# Reshaping a nanobody against a plant O-methyltransferase dimerisation domain

The target is a rosid protein containing a plant O-methyltransferase dimerisation domain. Its site combines strands (including Leu48, Thr84, Asp90 and Leu97), a loop (Gly44 to Gly46) and helices (including His41, Gln53, Pro102 and Lys105).

Target sequence: MSSTDEEDKQAQQYAMQLVSSSVLPMALKAATVLGVLEIIHRAGSGALISPSQIASQLPNLTNPNAPLILDRILRLLASHSILTCSLVTDHGNVVRLYGLAPVAKYFIRNNDGASLSPMLEFSHDKAITDMW

Starting nanobody: QVQLVESGGGLAKPGGSLRLSCVATGTDLKGYVTGWYRQAPGKDRELVAEISSYDGAKYADSVKGRFTISRDDAKNAVYLQMSDLKSEDTAVYYCNIRQKIIIDDRTIEYEYWGQGTRVTVSS

The predicted pose of the binder on its target:
């Protein structure tokens, strides 16, 4: 492999890293704006909840693909330890269930009043709206 | 099959310390709310402490500042560090785990108990 080929591969990898660095904050912002974290929280301490059940509680949601889009957001947040993800077999099918990880508390408004949600909402509101 | 095995109970003097352990087999504690209950002779079983990934530790008022609950996910175990023991802490201590699963429109609740470990605090 020539040095030019290796430099191109490294530049491509770096470009992909730059693009992907904004995906997590955008997914977290979407979850925060839609109230997804609050829905999981209201299910109870330690509760694990399906994407379809979360979607059924989202207000003003008319997109028939909402459960699929929601599942993509939830899987990304779980892969970064903002949510937990468990697999169960239900009627012969594998179902993903989600719960809150400790860091999620900083993105849910609570009795202490502190939240990082306003900081996330400051950027990319149009992109989040278009994504949903 | 889910089993919870408690250990670490025994005799202690007032002001002393004990560390209770509960090791789970047959399931992963990470998805559960885990905790300790106790039952003194002639009394109802009461919550002592519980811990979950999101909510952290919660304690009964009677043990706050004296007991510490912790969980070790690698060992699949939950612990209760008991300090400044008093005679009213005498009881059988039970490990408990519970999990609530909501699949679509169905709610499923699991709850498991250990067999108990006896703690006696006497001079």
């Amino acid at each position: 492999m020539s040095s030019t080929d290796e430099e191109d591969k490294q530049a491509q990898q770096y470009a992909m890293q730059l693009v992907s660095s904004s995906v997590l904050p955008m997914a977290l912002k979407a979850a925060t704006v839609l109230g997804v974290l609050e829905i999981i929280h209201r299910a109870g301490s330690g509760a694990l909840i399906s994407p379809s059940q979360i979607a059924s509680q989202l207000p003003n949601l008319t997109n028939p693909n909402a459960p699929l889009i929601l599942d993509r957001i939830l899987r990304l947040l779980a892969s970064h330890s903002i949510l937990t993800c468990s697999l169960v077999t239900d009627h012969g099918n594998v179902v993903r269930l989600y719960g809150l990880a400790p860091v999620a508390k900083y993105f849910i408004r609570n009795n202490d009043g502190a939240s990082l949600s306003p900081m996330l909402e400051f950027s990319h509101d149009k992109a989040i709206t278009d994504m949903w | 099959q889910v089993q919870l095995v408690e250990s670490g109970g025994g005799l202690a003097k007032p002001g002393g310390s004990l560390r209770l352990s509960c090791v789970a087999t047959g399931t992963d504690l990470k998805g559960y709310v885990t905790g300790w209950y106790r039952q003194a002779p002639g009394k109802d079983r009461e919550l002592v402490a519980e811990i979950s990934s999101y909510d952290g530790a919660k304690y009964a008022d009677s043990v706050k500042g004296r007991f510490t609950i912790s969980r070790d996910d690698a060992k699949n175990a939950v612990y209760l560090q008991m300090s400044d023991l008093k005679s009213e802490d005498t009881a059988v201590y039970y490990c408990n785990i519970r999990q609530k699963i909501i699949i679509d429109d169905r709610t499923i609740e699991y709850e498991y108990w250990g067999q108990g470990t006896r703690v006696t605090v006497s001079s």

All structures and outcomes here were predicted, and none was measured. Numbering is sequential along each chain, rather than by an antibody scheme. Every swap is in the binder, and each mutant was compared with the parent sequence, the best design so far.

## Mutant 1: Asp55Phe and Ile102Met

Asp55 in CDR2 hydrogen-bonded to target Ser45. Ile102 in CDR3 lay against target Ala43, Ile49 and Gln53, pairing its backbone with Leu48 and Ser50.

Predicted binding remained comparable, and the parent sequence stayed. Phe55 traded the hydrogen bond for packing, while the similarly hydrophobic Met102 preserved isoleucine's contacts.

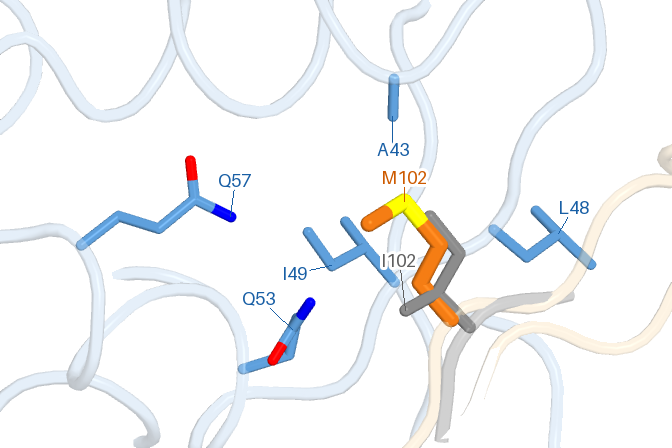
Ile102Met near target Ala43, Ile49 and Gln53, with the old side chain gray, the new one orange and target residues blue. Throughout, dashed lines are the polar contacts of just the one model drawn; a bond that most other predictions lack is treated as absent in the text.

## Mutant 2: Val33Ile and Ser53Tyr

Val33 in CDR1 only grazed target Ser45 and Gly46, while Ser53 in CDR2 hardly reached target Leu100 and Pro102.

With these swaps, binding was predicted to improve, and the mutant became the parent sequence. Ile33 settled against Ser45 and Gly46, and Tyr53 against target Thr84, Ala101 and Pro102. The binder's Tyr54 gained contacts, including a backbone hydrogen bond to target Lys105. Larger side chains probably filled unused space.

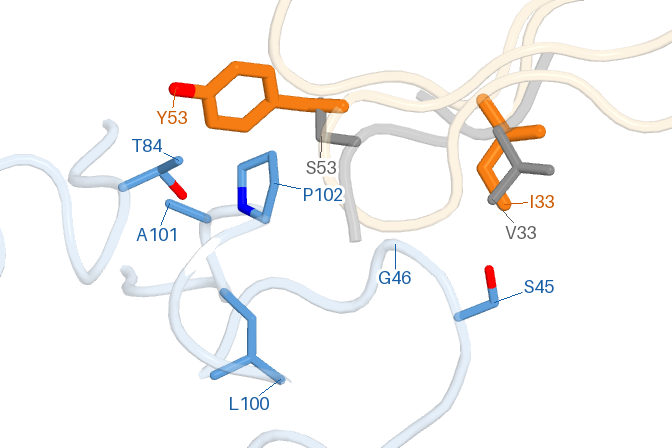
Ser53Tyr and Val33Ile near target Ser45, Gly46, Thr84, Ala101 and Pro102.

## Mutant 3: Tyr53Lys and Arg106Asn

Tyr53 covered target Thr84, Ala101 and Pro102, and Arg106 in CDR3 formed a salt bridge with target Asp90.

The pair made the modelled binder far less sticky and was discarded. Lys53 merely brushed Pro102, Asn106 found no stable partner, and the binder's Tyr54 lost its bond to target Lys105. Losing the ring, the salt bridge or both could explain the drop.

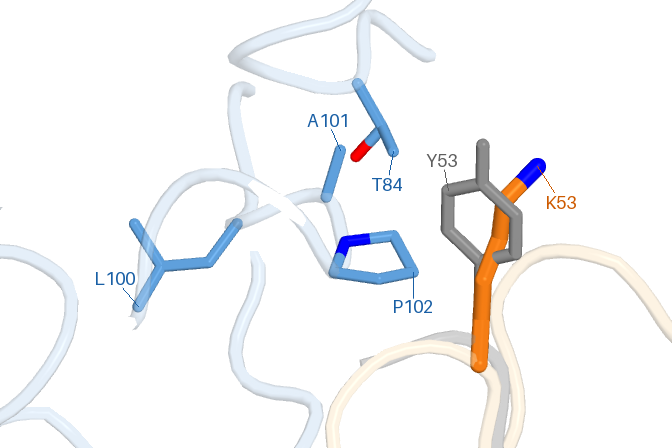
Tyr53Lys near target Thr84, Ala101 and Pro102.

## Mutant 4: Tyr32His and Ile101Arg

Tyr32 in CDR1 had no lasting target contact, and Ile101 in CDR3 rested on target Leu97.

This pair was an upgrade to predicted binding and was carried forward. His32 still had no partner, whereas Arg101 reached target Val88 as well as Leu97. Arginine's long hydrocarbon stem may suit these nonpolar strand residues, though neither swap was tested alone.

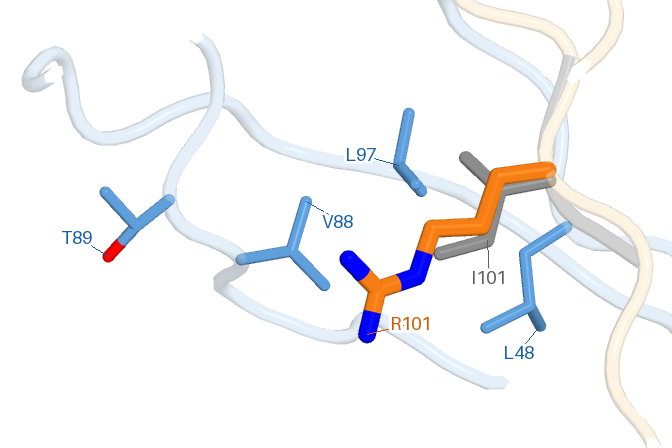
Ile101Arg near target Val88 and Leu97.

## Mutant 5: Tyr54Lys and Asp104Thr

Tyr54 nestled among target His41, Leu100, Ala101, Ala104 and Lys105. Asp104 in CDR3 hydrogen-bonded to target Ser52 and, through backbone, to Ser50.

The mutant fell far below the parent sequence in predicted binding and was dropped. Lys54 hydrogen-bonded to His41 but otherwise touched only Leu100, while Thr104 replaced the Ser52 bond with packing. A flexible lysine probably could not cover the patch as the ring had.

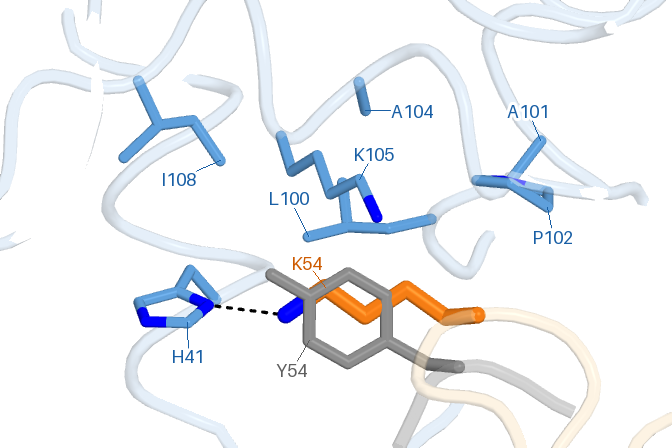
Tyr54Lys near target His41, Leu100, Ala104 and Lys105.

## Mutant 6: Ile33Val and Tyr53Ser

These swaps restored the starting residues where Ile33 met target Ser45 and Gly46, and Tyr53 met target Thr84, Ala101 and Pro102.

Predicted binding deteriorated, so the parent sequence stood. Both smaller residues made only glancing contact, and the binder's Tyr54 lost its Ala101 packing and Lys105 bond on the target. This supported the space-filling explanation for mutant 2.

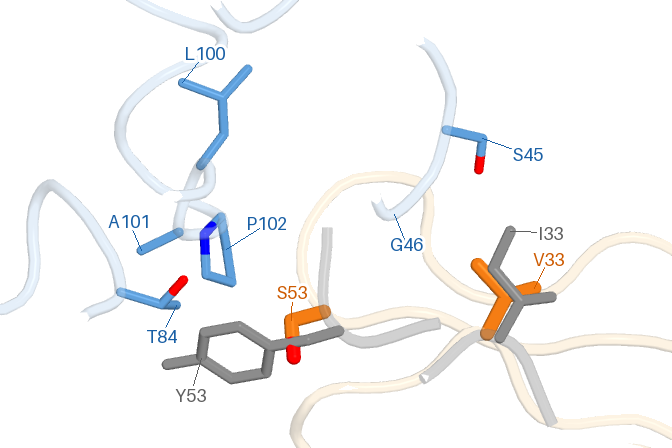
Tyr53Ser and Ile33Val near target Ser45, Gly46, Thr84 and Pro102.

## Mutant 7: Tyr53Ser and Arg101Gly

Tyr53 sat on target Thr84, Ala101 and Pro102, and Arg101 lay across target Val88 and Leu97.

With both replaced, binding was expected to weaken sharply, and the mutant was set aside. Ser53 and Gly101 scarcely touched the target, despite new CDR3 contacts elsewhere. The fall exceeded mutant 6's, suggesting that position 101 needed a side chain, for packing or to restrain the loop.

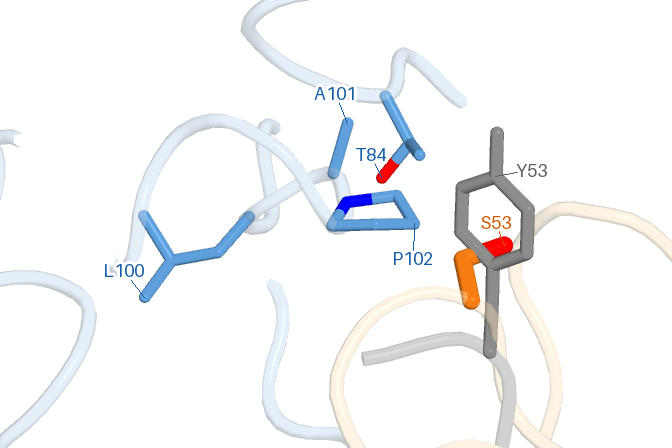
Tyr53Ser near target Thr84, Ala101 and Pro102.

## Mutant 8: Lys100Arg and Ile103Phe

In CDR3, Lys100 leaned on target Ala47 and hydrogen-bonded to the backbones of Ala43 and Leu48. Ile103 touched target Asp90 and Leu97.

The swaps left the modelled binder about as sticky and were not kept. Arg100 preserved lysine's contacts and added a backbone bond to target Gly46. Phe103 also reached target Val88 and Val95, but the wider coverage brought no evident benefit.

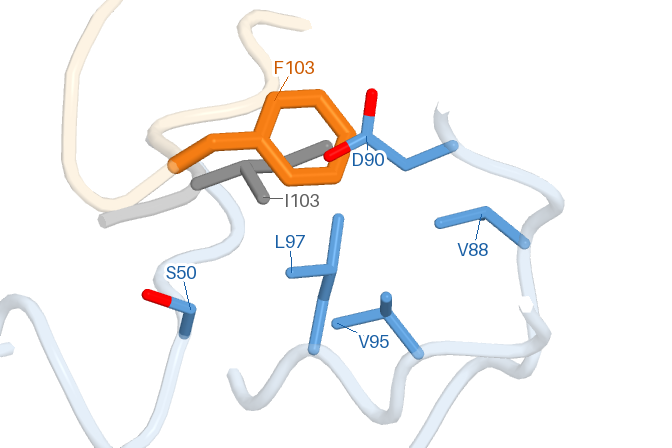
Ile103Phe near target Val88, Asp90, Val95 and Leu97.

## Mutant 9: Ile33Val and Asp105Gly

Ile33 pressed against target Ser45 and Gly46, while Asp105 in CDR3 skimmed target Gln53.

The pair was neutral for predicted binding, leaving the parent sequence in place. Val33 loosened its contacts, and Gly105 made a backbone hydrogen bond to Gln53. Unless glycine masked a loss, position 53 probably accounted for most of the change in mutants 2 and 6.

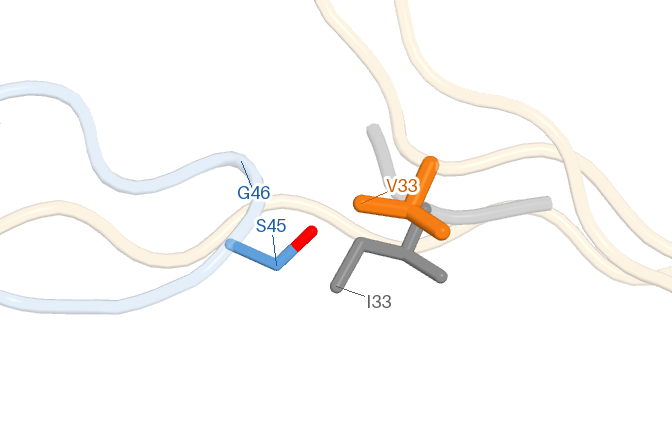
Ile33Val near target Ser45 and Gly46.

## Mutant 10: Tyr54Val and Lys100Tyr

Tyr54 occupied the target patch between His41 and Lys105, and Lys100 engaged target Ala43, Ala47 and Leu48.

The mutant greatly underperformed the parent sequence in predicted binding and was rejected. It could not be placed reliably on the target, so its contacts were unknown. Valine may have been too small at 54, or tyrosine a poor substitute for the slender, charged Lys100.

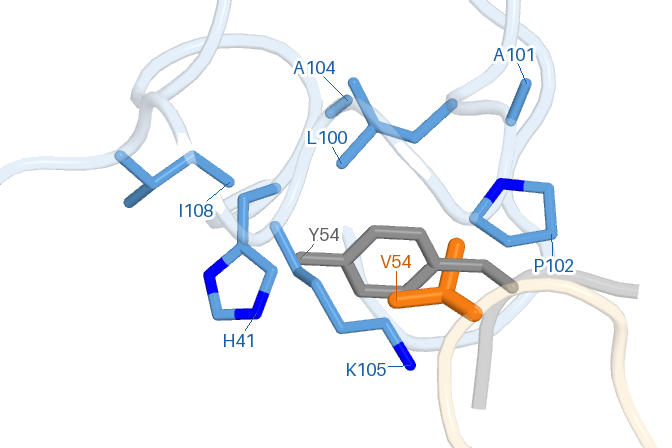
Tyr54Val laid onto the parent sequence's pose, near target His41, Leu100 and Lys105.

## Mutant 11: Gly31Asp and Ser52Leu

Gly31 in CDR1 grazed target Gly46 and Leu48, and Ser52 in CDR2 brushed target Ser45.

Computed binding stayed comparable, and neither swap was retained. Asp31 hydrogen-bonded to target Ser86 and Leu52 rested on Ser45 and Gly46. The binder's Asp55 lost its bond to Ser45, perhaps offsetting those gains.

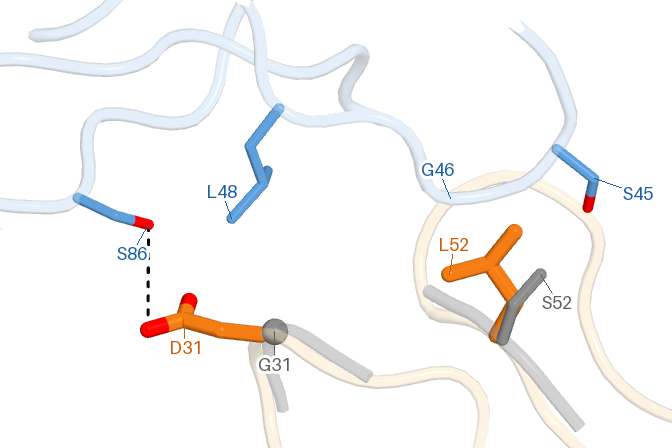
Gly31Asp and Ser52Leu near target Ser45, Gly46 and Ser86.

## Mutant 12: Asp55Glu and Ile103Leu

Asp55 hydrogen-bonded to target Ser45, and Ile103 lay against target Asp90 and Leu97.

With these conservative swaps, binding was predicted to stay about the same, so the parent sequence remained. Leu103 kept both contacts, while the longer Glu55 hardly touched Ser45. As in mutant 1, that hydrogen bond seemed dispensable.

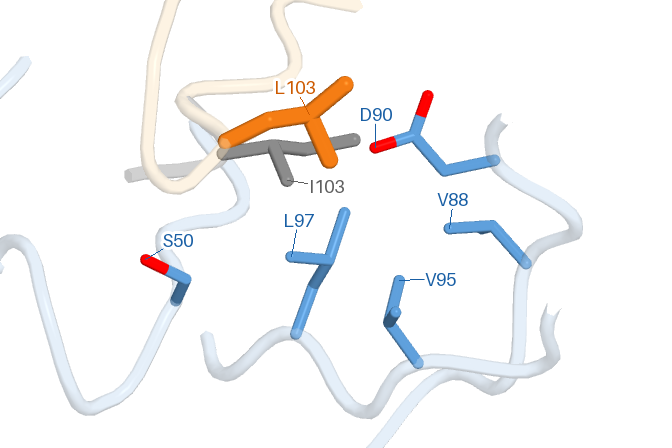
Ile103Leu near target Asp90 and Leu97.

## Mutant 13: Gly31Leu and Ile108Lys

Gly31 was in faint contact with target Gly46 and Leu48, as was the binder's Ile108, in CDR3, with target Asp90.

The swaps made the modelled binder stickier, giving a new parent sequence. Leu31 packed against target Thr84, and the binder's Lys100 added a backbone bond to target Gly46. Lys108 had no persistent partner. Leucine's packing may have helped, as may a positive charge near Asp90, but their effects were not separated.

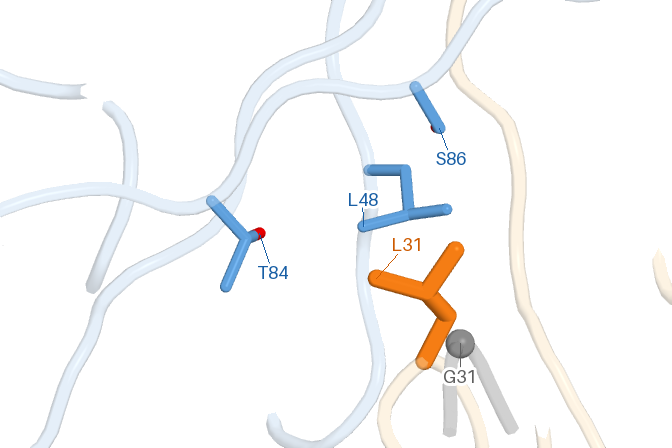
Gly31Leu near target Leu48, Thr84 and Ser86.

## Mutant 14: Thr34Ala and Asp105Gly

Thr34 in CDR1 lacked a stable target contact. Asp105 now hydrogen-bonded to target Gln53 through both side chain and backbone.

The swaps were neutral for expected binding and were not adopted. Ala34 also lacked a partner, and Gly105 kept the backbone bond, suggesting that aspartate's side chain added little.

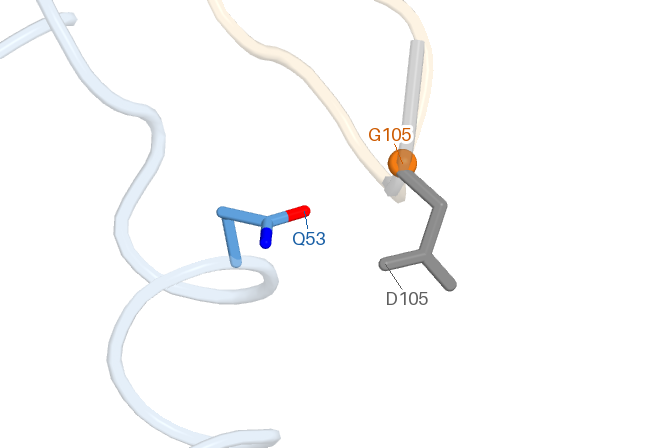
Asp105Gly beside target Gln53.

## Mutant 15: Asp28Glu and Asp105Gly

Asp28 in CDR1 made no lasting target contact, while Asp105 bonded to target Gln53.

The mutant roughly matched the parent sequence in predicted binding and did not replace it. Glu28 kept the charge without finding a partner, and Gly105 again held the backbone bond, which needs no side chain.

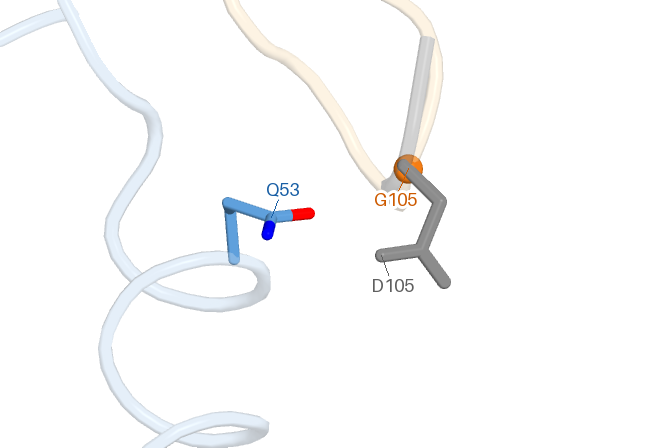
Asp105Gly with target Gln53 alongside.

## Mutant 16: Lys30Tyr and Asp105Gly

Lys30 in CDR1 had no consistent target partner, and Asp105 engaged target Gln53.

Predicted binding remained comparable, and the parent sequence was retained. Gly105 behaved as before, while Tyr30 reached target Thr84. The binder's Leu31 and Tyr53 already touched that residue, perhaps leaving little to gain.

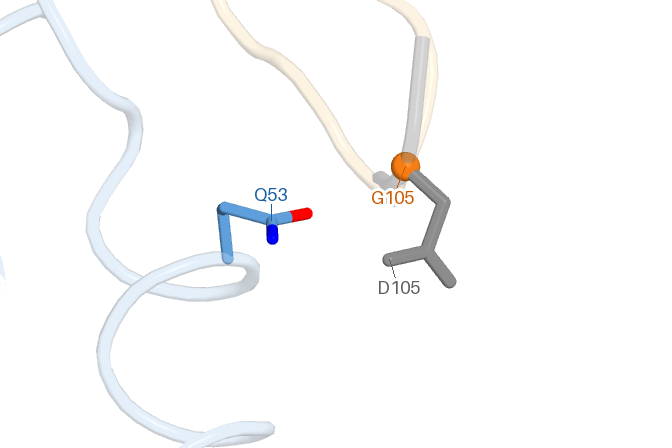
Asp105Gly next to target Gln53.

## Mutant 17: Arg101Asp and Ile102Val

Arg101 rested on target Val88 and Leu97. Ile102 fitted against target Ala43, Ile49 and Gln53, its backbone paired with Leu48 and Ser50.

With these swaps, binding was predicted to weaken greatly, and they were discarded. No trustworthy binding arrangement emerged. A short, charged aspartate probably suited the nonpolar strand poorly, though the smaller Val102 may also have contributed.

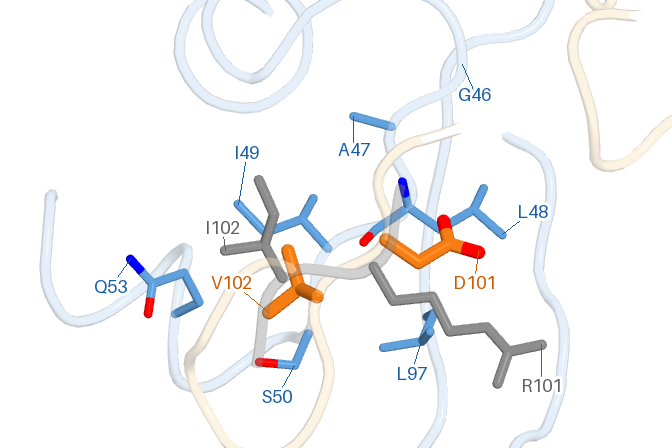
Arg101Asp and Ile102Val laid onto the parent sequence's pose, near target Leu48, Ile49 and Leu97.

## The resulting design

Mutant 13 was the best overall, carrying Gly31Leu, Tyr32His, Val33Ile, Ser53Tyr, Ile101Arg and Ile108Lys. Its predicted binding far exceeded the starting nanobody's, and its interface was modelled with confidence.

Final sequence: QVQLVESGGGLAKPGGSLRLSCVATGTDLKLHITGWYRQAPGKDRELVAEISYYDGAKYADSVKGRFTISRDDAKNAVYLQMSDLKSEDTAVYYCNIRQKRIIDDRTKEYEYWGQGTRVTVSS

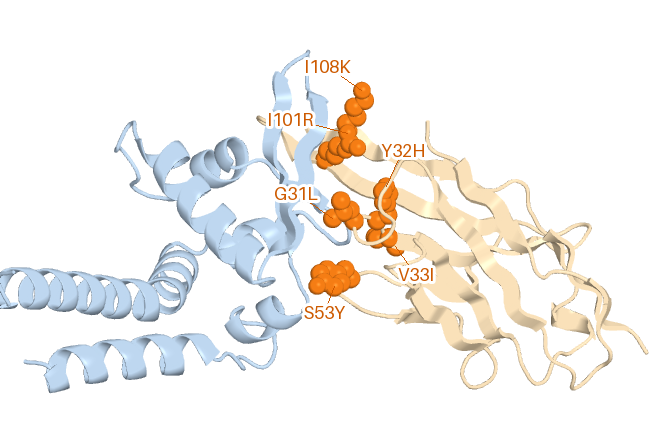
The final complex, with the target pale blue, the binder pale orange and side chains that differ from the start as orange spheres.

## What this target wants

The predictions favor tyrosines at binder positions 53 and 54, covering the target around Thr84, Pro102, His41 and Lys105. Leu31 extended that packing at Thr84.

They also favor a CDR3 whose backbone pairs with target Gly46, Leu48 and Ser50. That stretch accepted lysine or arginine at binder position 100, isoleucine or methionine at 102, and a sizeable hydrophobic residue at 103. Position 101 appeared to need a side chain that reaches target Leu97, with arginine also reaching Val88. The binder's Arg106 salt bridge to target Asp90 seemed worth keeping, while binder positions 33, 55 and 105 were tolerant.

The predictions argue against lysine or small residues at binder positions 53 and 54, and glycine or aspartate at 101. Tyr100, Val102, Thr104 and Asn106 in the binder also accompanied large predicted losses, though every swap came in a pair, so individual blame remains an inference.